Biochemist: The target is a bacteriocin immunity protein from Weissella, or possibly one domain of it, and the binder is a nanobody.

Target: MFKNDEKQRLLNFLEKHPMMNEQEKVIITNTINQMNNQNQDIEIFSLIKTLRQLSSKHSLSDDGRRLLTKLHRRQWIWGVLGVLPFF

Starting nanobody: QVQLVESGGGLVQPGGSLRLSCVDSRSIAGYIFMNWYRQAPGKERELVAALTGLGNARYADSVKGRFTISRDNAKNTVYLQMRDLKPEDTAVYYCNLYQVFGGGDNPWGQGTQVTVSS

Computed backbone of the complex, before any changes:
């Protein structure tokens, strides 16, 4: 199910990338803390928006950019499958 | 309330060693990030070492090979072993621990001063 996969994917990413910056760690852990079975898709799109804002301010680390790329690819997949509205 | 207490700082000569401790009133077994930061006067706080819940450790280039992060879950303590200390390591050192499902409560302690001076 997409919802369980998305939270676990974020957790797995954090385990592999301990040197993300402070702002990224706060944002991503807050996103995970707010996710539940009913809202994971919405929380992921909110995370994408927030990471894009950090990117525009040149505040993403290399690991933050890697995460945004992975999330953006999954947003495309969800849009193609008709699961979520396009942003 | 969550309280993090850093200790083990002090005045040391160049080439010396210190071990910093970070004690949390909660169990540390559930943390996904266990971090040591430092802040020198007039500088931004910087991450020097990080340990994940699965035990992956990474270090800033400036301390790699000299610092080792570790933990003892039984004592609810995260350590930073510092060896071959240099004057540029002079800073206040802070731990900061992140847990998922903890409601975003990631407080900072007061820190512990490390001074390396000849």
């Amino acid at each position: 199910m997409f919802k369980n996969d998305e939270k676990q994917r974020l957790l797995n990413f954090l385990e592999k990338h301990p040197m993300m910056n402070e702002q990224e760690k706060v944002i991503i852990t807050n996103t995970i803390n707010q996710m539940n079975n009913q809202n994971q898709d919405i929380e992921i799109f909110s995370l994408i928006k927030t990471l894009r804002q950090l990117s525009s301010k040149h505040s993403l680390s290399d690991d933050g950019r890697r995460l945004l790329t992975k999330l953006h690819r999954r947003q495309w997949i969800w849009g193609v499958l008709g699961v979520l509205p396009f942003f | 309330q969550v309280q993090l207490v850093e200790s083990g700082g002090g005045l040391v000569q160049p080439g010396g060693s210190l071990r910093l401790s970070c004690v949390d009133s909660r169990s540390i077994a559930g943390y996904i990030f266990m971090n040591w930061y430092r802040q020198a006067p007039g500088k931004e706080r910087e991450l020097v070492a990080a340990l994940t819940g699965l035990g992956n450790a990474r270090y800033a280039d400036s301390v790699k090979g000299r610092f080792t992060i570790s933990r003892d879950n039984a004592k609810n303590t995260v350590y930073l072993q510092m060896r071959d200390l240099k004057p540029e390591d002079t800073a206040v050192y802070y731990c900061n621990l992140y847990q998922v499902f903890g409601g975003g409560d990631n407080p900072w302690g007061q820190g512990t001063q490390v001074t390396v001076s000849s």

How does this design sit?

Structural biologist: All structures and binding effects here come from computation, with no experimental measurements behind them. Numbering is sequential along each chain, not an antibody scheme.

The nanobody covers two helical stretches of the target and the loop between them. CDR1 lies against target Leu14 and Lys25, CDR2 meets Glu15, Pro18 and Met19, and CDR3 reaches Val26, Thr29 and Ile32. In the nanobody's framework, Arg45 forms a salt bridge with target Glu22. Each trial is compared with the incumbent, the best design so far.

Biochemist: The first trial is F33D+F101D. Binder Phe33 rests on target Leu14, Pro18, Met20 and Lys25. Binder Phe101 lies against target Lys7 and Ile32, and its backbone hydrogen-bonds to Asn33. What happens?

Structural biologist: Computed binding goes down sharply, and no reliable pose emerges. Small, charged aspartates probably cannot replace rings on largely nonpolar surfaces, though either change could be responsible.

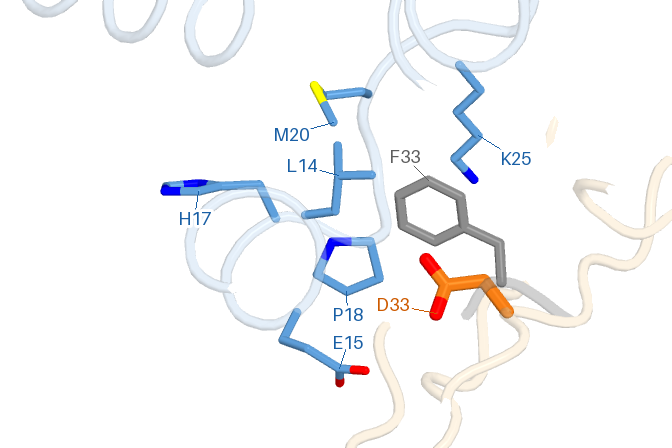
F33D laid onto the earlier pose near target Leu14, Pro18, Met20 and Lys25, with the old side chain gray, the new one orange and target residues blue. Throughout, dashed lines are the polar contacts of just the one model drawn; the text follows the consensus of the predictions, so the two can differ.

Biochemist: What about G104N? Binder Gly104 only grazes target Asn30 and Asn33.

Structural biologist: The variant is predicted to bind more tightly and becomes the incumbent. Asn104 hydrogen-bonds to target Thr29, and binder Thr52 gains a hydrogen bond to the backbone of target Glu15. The polar side chain may help, as may replacing a flexible glycine in CDR3.

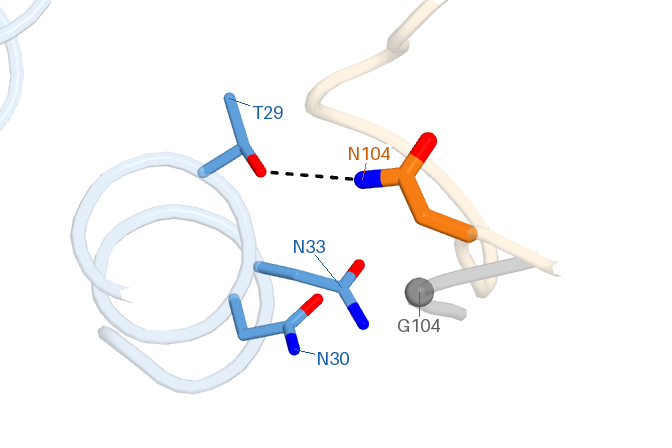
G104N beside target Thr29, Asn30 and Asn33.

Biochemist: And V100L, where the binder's valine nestles among target Leu11, Thr29 and Ile32?

Structural biologist: It is predicted to bind far more weakly, with no convincing placement. Leucine is also hydrophobic, but it is longer and branches farther from the backbone, so this site probably demands a compact shape.

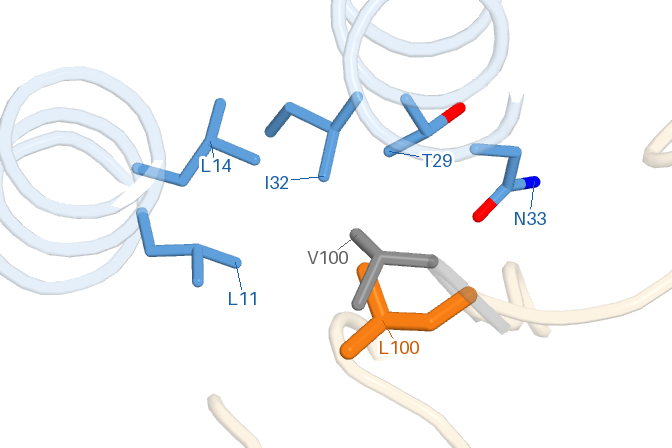
V100L among target Leu11, Leu14, Thr29, Ile32 and Asn33.

Biochemist: Take N35L+A50M+Y59I. Binder Asn35 hydrogen-bonds to target Lys25, Ala50 sits against target Pro18, and Tyr59 brushes target Met19.

Structural biologist: Computed binding falls steeply, and the pose becomes uncertain. Leucine's side chain cannot accept a hydrogen bond from lysine, and methionine may crowd Pro18, but the three effects cannot be separated.

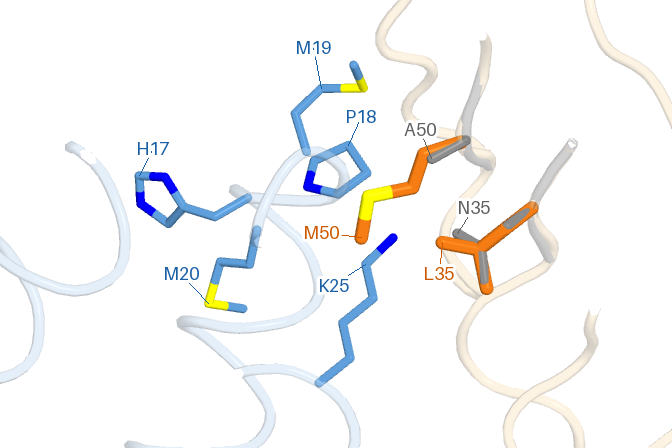
A50M and N35L laid onto the earlier pose near target Pro18, Met19 and Lys25.

Biochemist: How does N56Y+Y98R+N104W fare? Binder Asn56 hydrogen-bonds to the backbone of target Glu15, Tyr98 leans on target Lys25 and Val26, and Asn104 has its bond to Thr29.

Structural biologist: This variant is predicted to bind much more weakly and has no dependable pose. Arginine would bring positive charge near Lys25, and the new rings may be too bulky. Any of these could contribute.

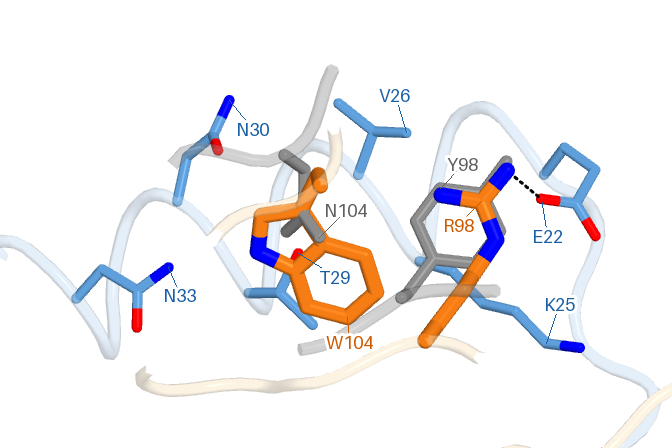
N104W and Y98R near target Lys25, Val26, Thr29 and Asn30.

Biochemist: What does Y98L do to the tyrosine's contacts with target Lys25 and Val26?

Structural biologist: Computed binding stays about level, so the incumbent remains. Leu98 covers the same residues, although binder Thr52 loses its bond to the Glu15 backbone. An aromatic ring seems unnecessary here.

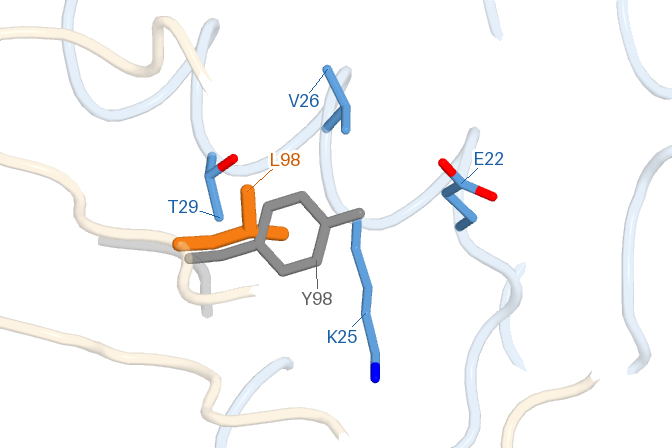
Y98L facing target Glu22, Lys25, Val26 and Thr29.

Biochemist: And Y98S, replacing that same tyrosine against target Lys25 and Val26?

Structural biologist: Computed binding drops a long way, and the nanobody cannot be placed with confidence. Serine is probably too short to cover the surface that tyrosine and leucine both reach.

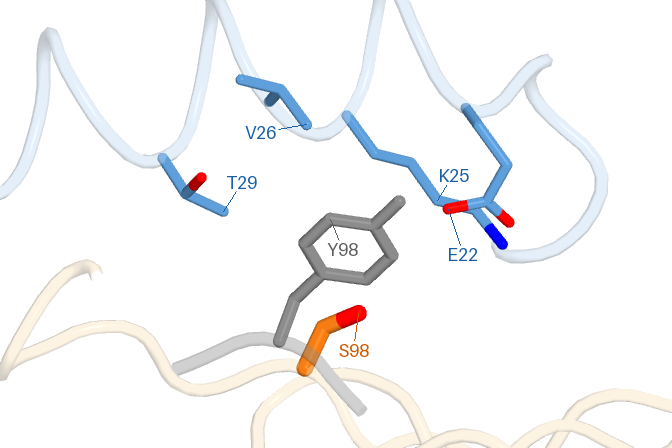
Y98S facing target Glu22, Lys25, Val26 and Thr29.

Biochemist: Consider N56L+R58G+Y98Q. Binder Asn56 bonds to the target's Glu15 backbone, Arg58 lies across Pro18 and Met19, and Tyr98 meets Lys25 and Val26.

Structural biologist: The combination is predicted to bind more tightly, and all three changes carry forward. Leu56 settles against target Lys16 and Pro18, Gly58 hardly reaches Pro18 and Met19, and Gln98 keeps contact with Lys25. Leucine may suit the proline ring and lysine's hydrocarbon stem, while glutamine retains reach that serine lacks. No single change can claim the gain.

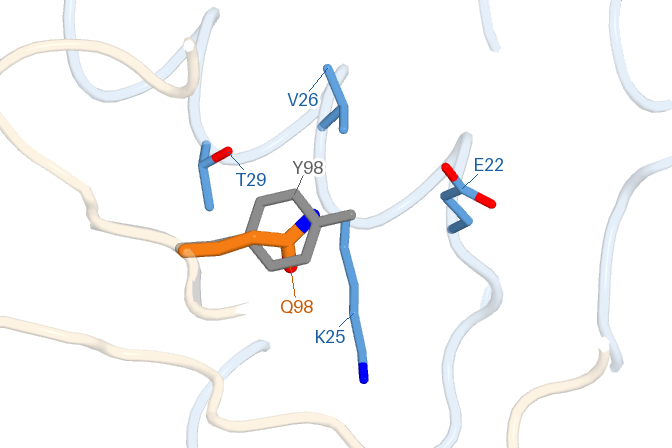
Y98Q facing target Glu22, Lys25, Val26 and Thr29.

Biochemist: What comes of L54R? Binder Leu54 rests on target Glu15 and hydrogen-bonds to it through its own backbone.

Structural biologist: Computed binding goes up, making this the incumbent. Arg54 keeps both interactions and adds a hydrogen bond to target Asn12. Its length and positive charge plausibly suit this polar spot beside a glutamate.

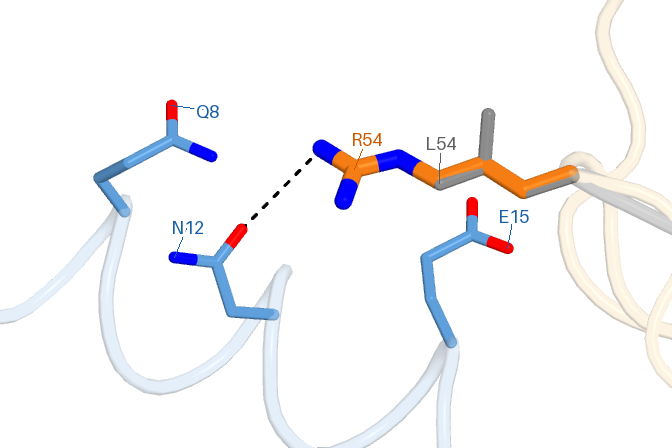
L54R near target Gln8, Asn12 and Glu15.

Biochemist: Then N104H, replacing the binder asparagine that hydrogen-bonds to target Thr29?

Structural biologist: It is predicted to bind about as tightly, and Asn104 stays. His104 merely skims target Asn30, so the Thr29 bond appears dispensable. Asparagine's earlier advantage may owe more to replacing glycine than to that bond.

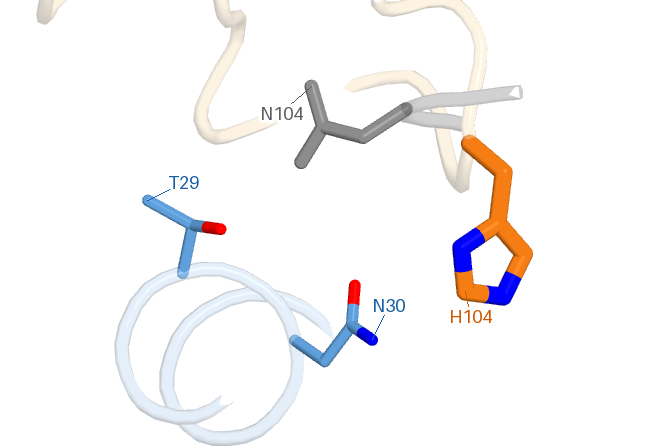
N104H beside target Thr29 and Asn30.

Biochemist: What about F33L+G58D? Binder Phe33 now contacts target Leu14, Pro18, Lys25 and Thr29, while Gly58 is only just in reach of Pro18 and Met19.

Structural biologist: Computed binding goes down heavily, leaving no trustworthy pose. Leucine may underfill the ring's space, or aspartate may sit poorly by the nonpolar loop residues. Both trials that replace Phe33 are predicted to bind far more weakly, but neither isolates it.

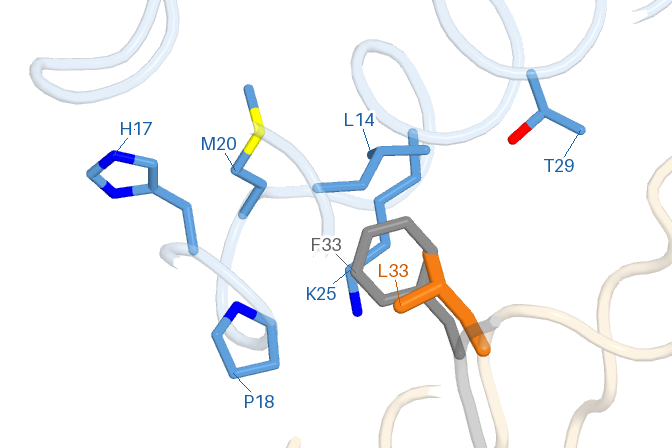
F33L near target Leu14, Pro18, Met20, Lys25 and Thr29.

Biochemist: Take I32H+G58F+V100H. Binder Ile32 presses on target Leu14 and Glu15, Gly58 skirts Pro18 and Met19, and Val100 contacts target Leu11 and Ile32.

Structural biologist: The variant is predicted to bind far more weakly, with its position unresolved. Histidines put polar rings where aliphatic side chains fit, and phenylalanine adds considerable bulk. Crowding at position 100 would agree with V100L, though it is not singled out here.

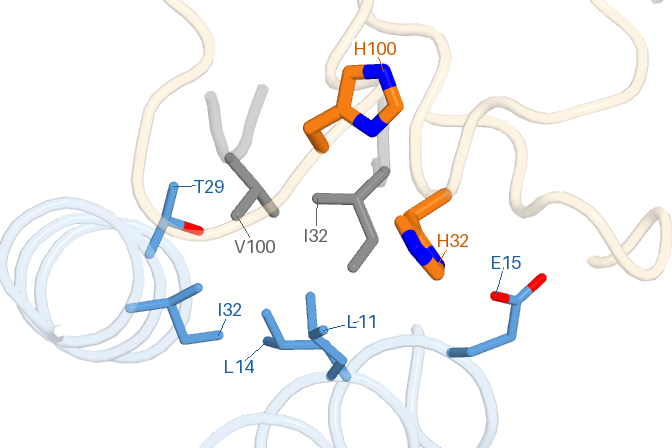
I32H and V100H near target Leu11, Leu14, Glu15, Thr29 and Ile32.

Biochemist: How about M34Y+G103P? Neither binder Met34 nor Gly103 touches the target consistently.

Structural biologist: Computed binding goes up, and both changes enter the incumbent. Neither new residue makes a lasting target contact, so contacts do not explain the gain. Proline might stiffen CDR3, or tyrosine might alter the packing beneath CDR1.

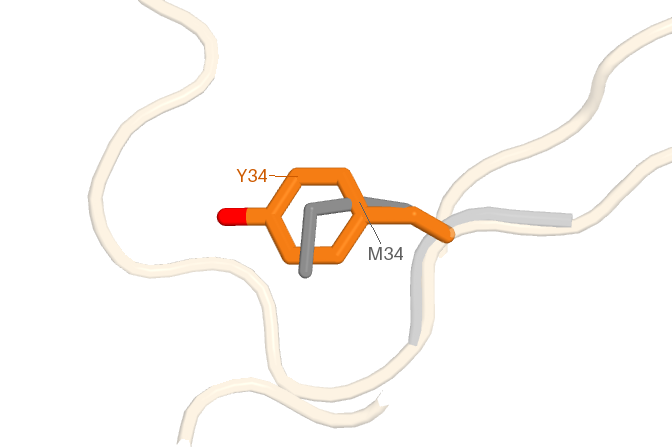
M34Y, with no target residue close enough to be drawn.

Biochemist: And Q99G, where the binder's glutamine only brushes target Thr29?

Structural biologist: Computed binding is essentially unchanged, so Gln99 stays. Glycine remains marginally in touch with Thr29, and binder Asn104 loses its hydrogen bond there, again suggesting that this bond matters little.

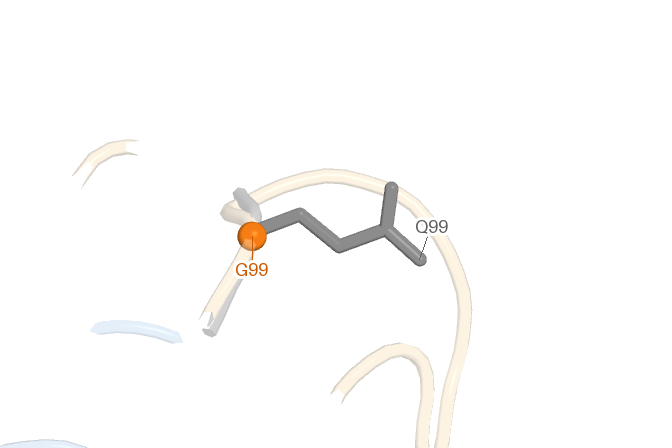
Q99G, with no target residue close enough to be drawn.

Biochemist: What does Y59W do? Binder Tyr59 has only glancing contact with target Met19.

Structural biologist: It is predicted to bind about equally well, and the incumbent holds. Tryptophan is just as distant from Met19, so its extra surface apparently goes unused.

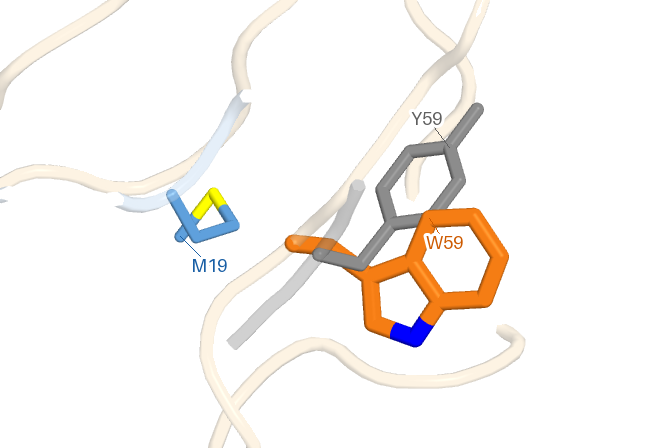
Y59W near target Met19.

Biochemist: What about N35S? Binder Asn35 both hydrogen-bonds to target Lys25 and lies against it.

Structural biologist: Computed binding goes down sharply. Ser35 scarcely reaches Lys25. Binder Phe33 also loses contact with target Thr29, and binder Tyr37 and Arg45 lose theirs with Glu22, including the salt bridge. Binder Phe101 picks up target Ile32, without making up the loss. Serine is polar but probably too short for Lys25, and losing that anchor may loosen the surrounding interface.

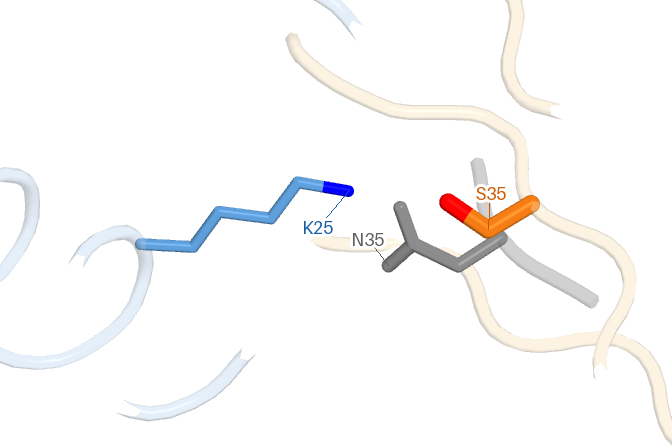
N35S beside target Lys25.

Biochemist: And Y59H, replacing the binder tyrosine that grazes target Met19?

Structural biologist: Computed binding hardly moves, and Tyr59 stays. Histidine also only skims Met19, consistent with a peripheral position that accepts different rings.

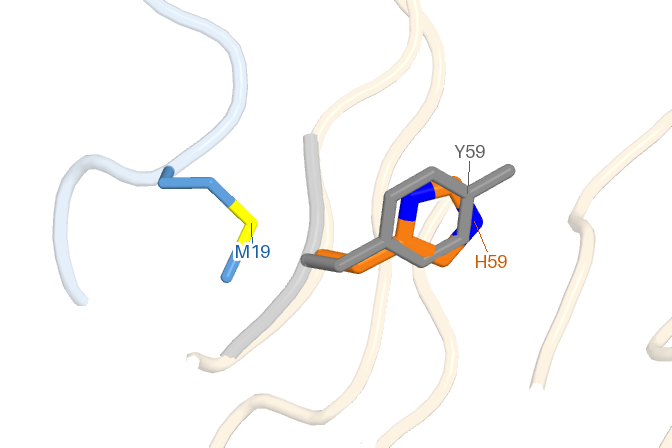
Y59H near target Met19.

Biochemist: Which design comes out best overall?

Structural biologist: The one carrying M34Y+L54R+N56L+R58G+Y98Q+G103P+G104N. It is predicted to bind far more tightly than the start, with a confidently modelled interface. Arg54's bond to target Asn12 does not persist in this model, so that explanation remains tentative.

Final nanobody: QVQLVESGGGLVQPGGSLRLSCVDSRSIAGYIFYNWYRQAPGKERELVAALTGRGLAGYADSVKGRFTISRDNAKNTVYLQMRDLKPEDTAVYYCNLQQVFGPNDNPWGQGTQVTVSS

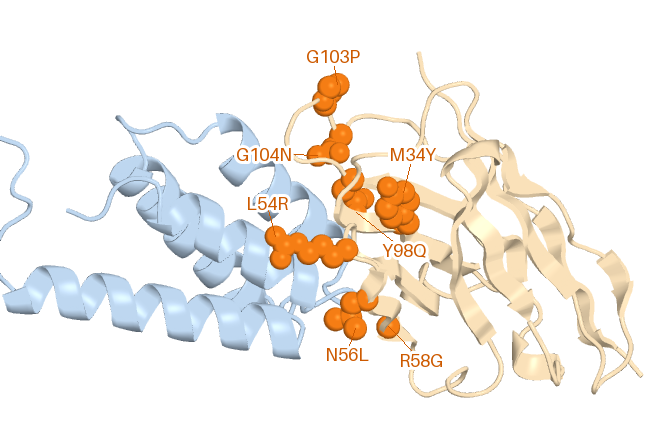
The final complex, with the target pale blue, the binder pale orange and side chains that differ from the start as orange spheres.

Biochemist: So what does this target want from a binder?

Structural biologist: The predictions favor a close fit around target Leu14, Glu15, Pro18, Lys25 and Thr29. The clearest preferences are binder Asn35, polar and long enough to hydrogen-bond to Lys25, and compact, hydrophobic Val100 against target Leu11, Thr29 and Ile32. Binder position 98 needs some reach toward Lys25, which tyrosine, leucine and glutamine provide. Aromatic Phe33 and aliphatic Ile32 on the binder look worth keeping against target Leu14, though that evidence comes from combined changes.

In CDR2, the favored design has small Ala50 and nonpolar Leu56 against target Pro18, with Thr52 and the backbones of Gly53 and Arg54 hydrogen-bonding to Glu15. Arginine outdoes leucine at position 54. Framework Tyr37, Arg45 and Trp108 surround target Glu22, and Leu47 covers Met19.

Binder positions 59 and 99 appear tolerant, and 104 takes asparagine or histidine. Tyr34 and Pro103 are favored as a pair, despite lacking steady contacts. The predictions argue against shortening binder residues 35 or 98 to serine, enlarging Val100, or replacing both Phe33 and Phe101 with aspartate.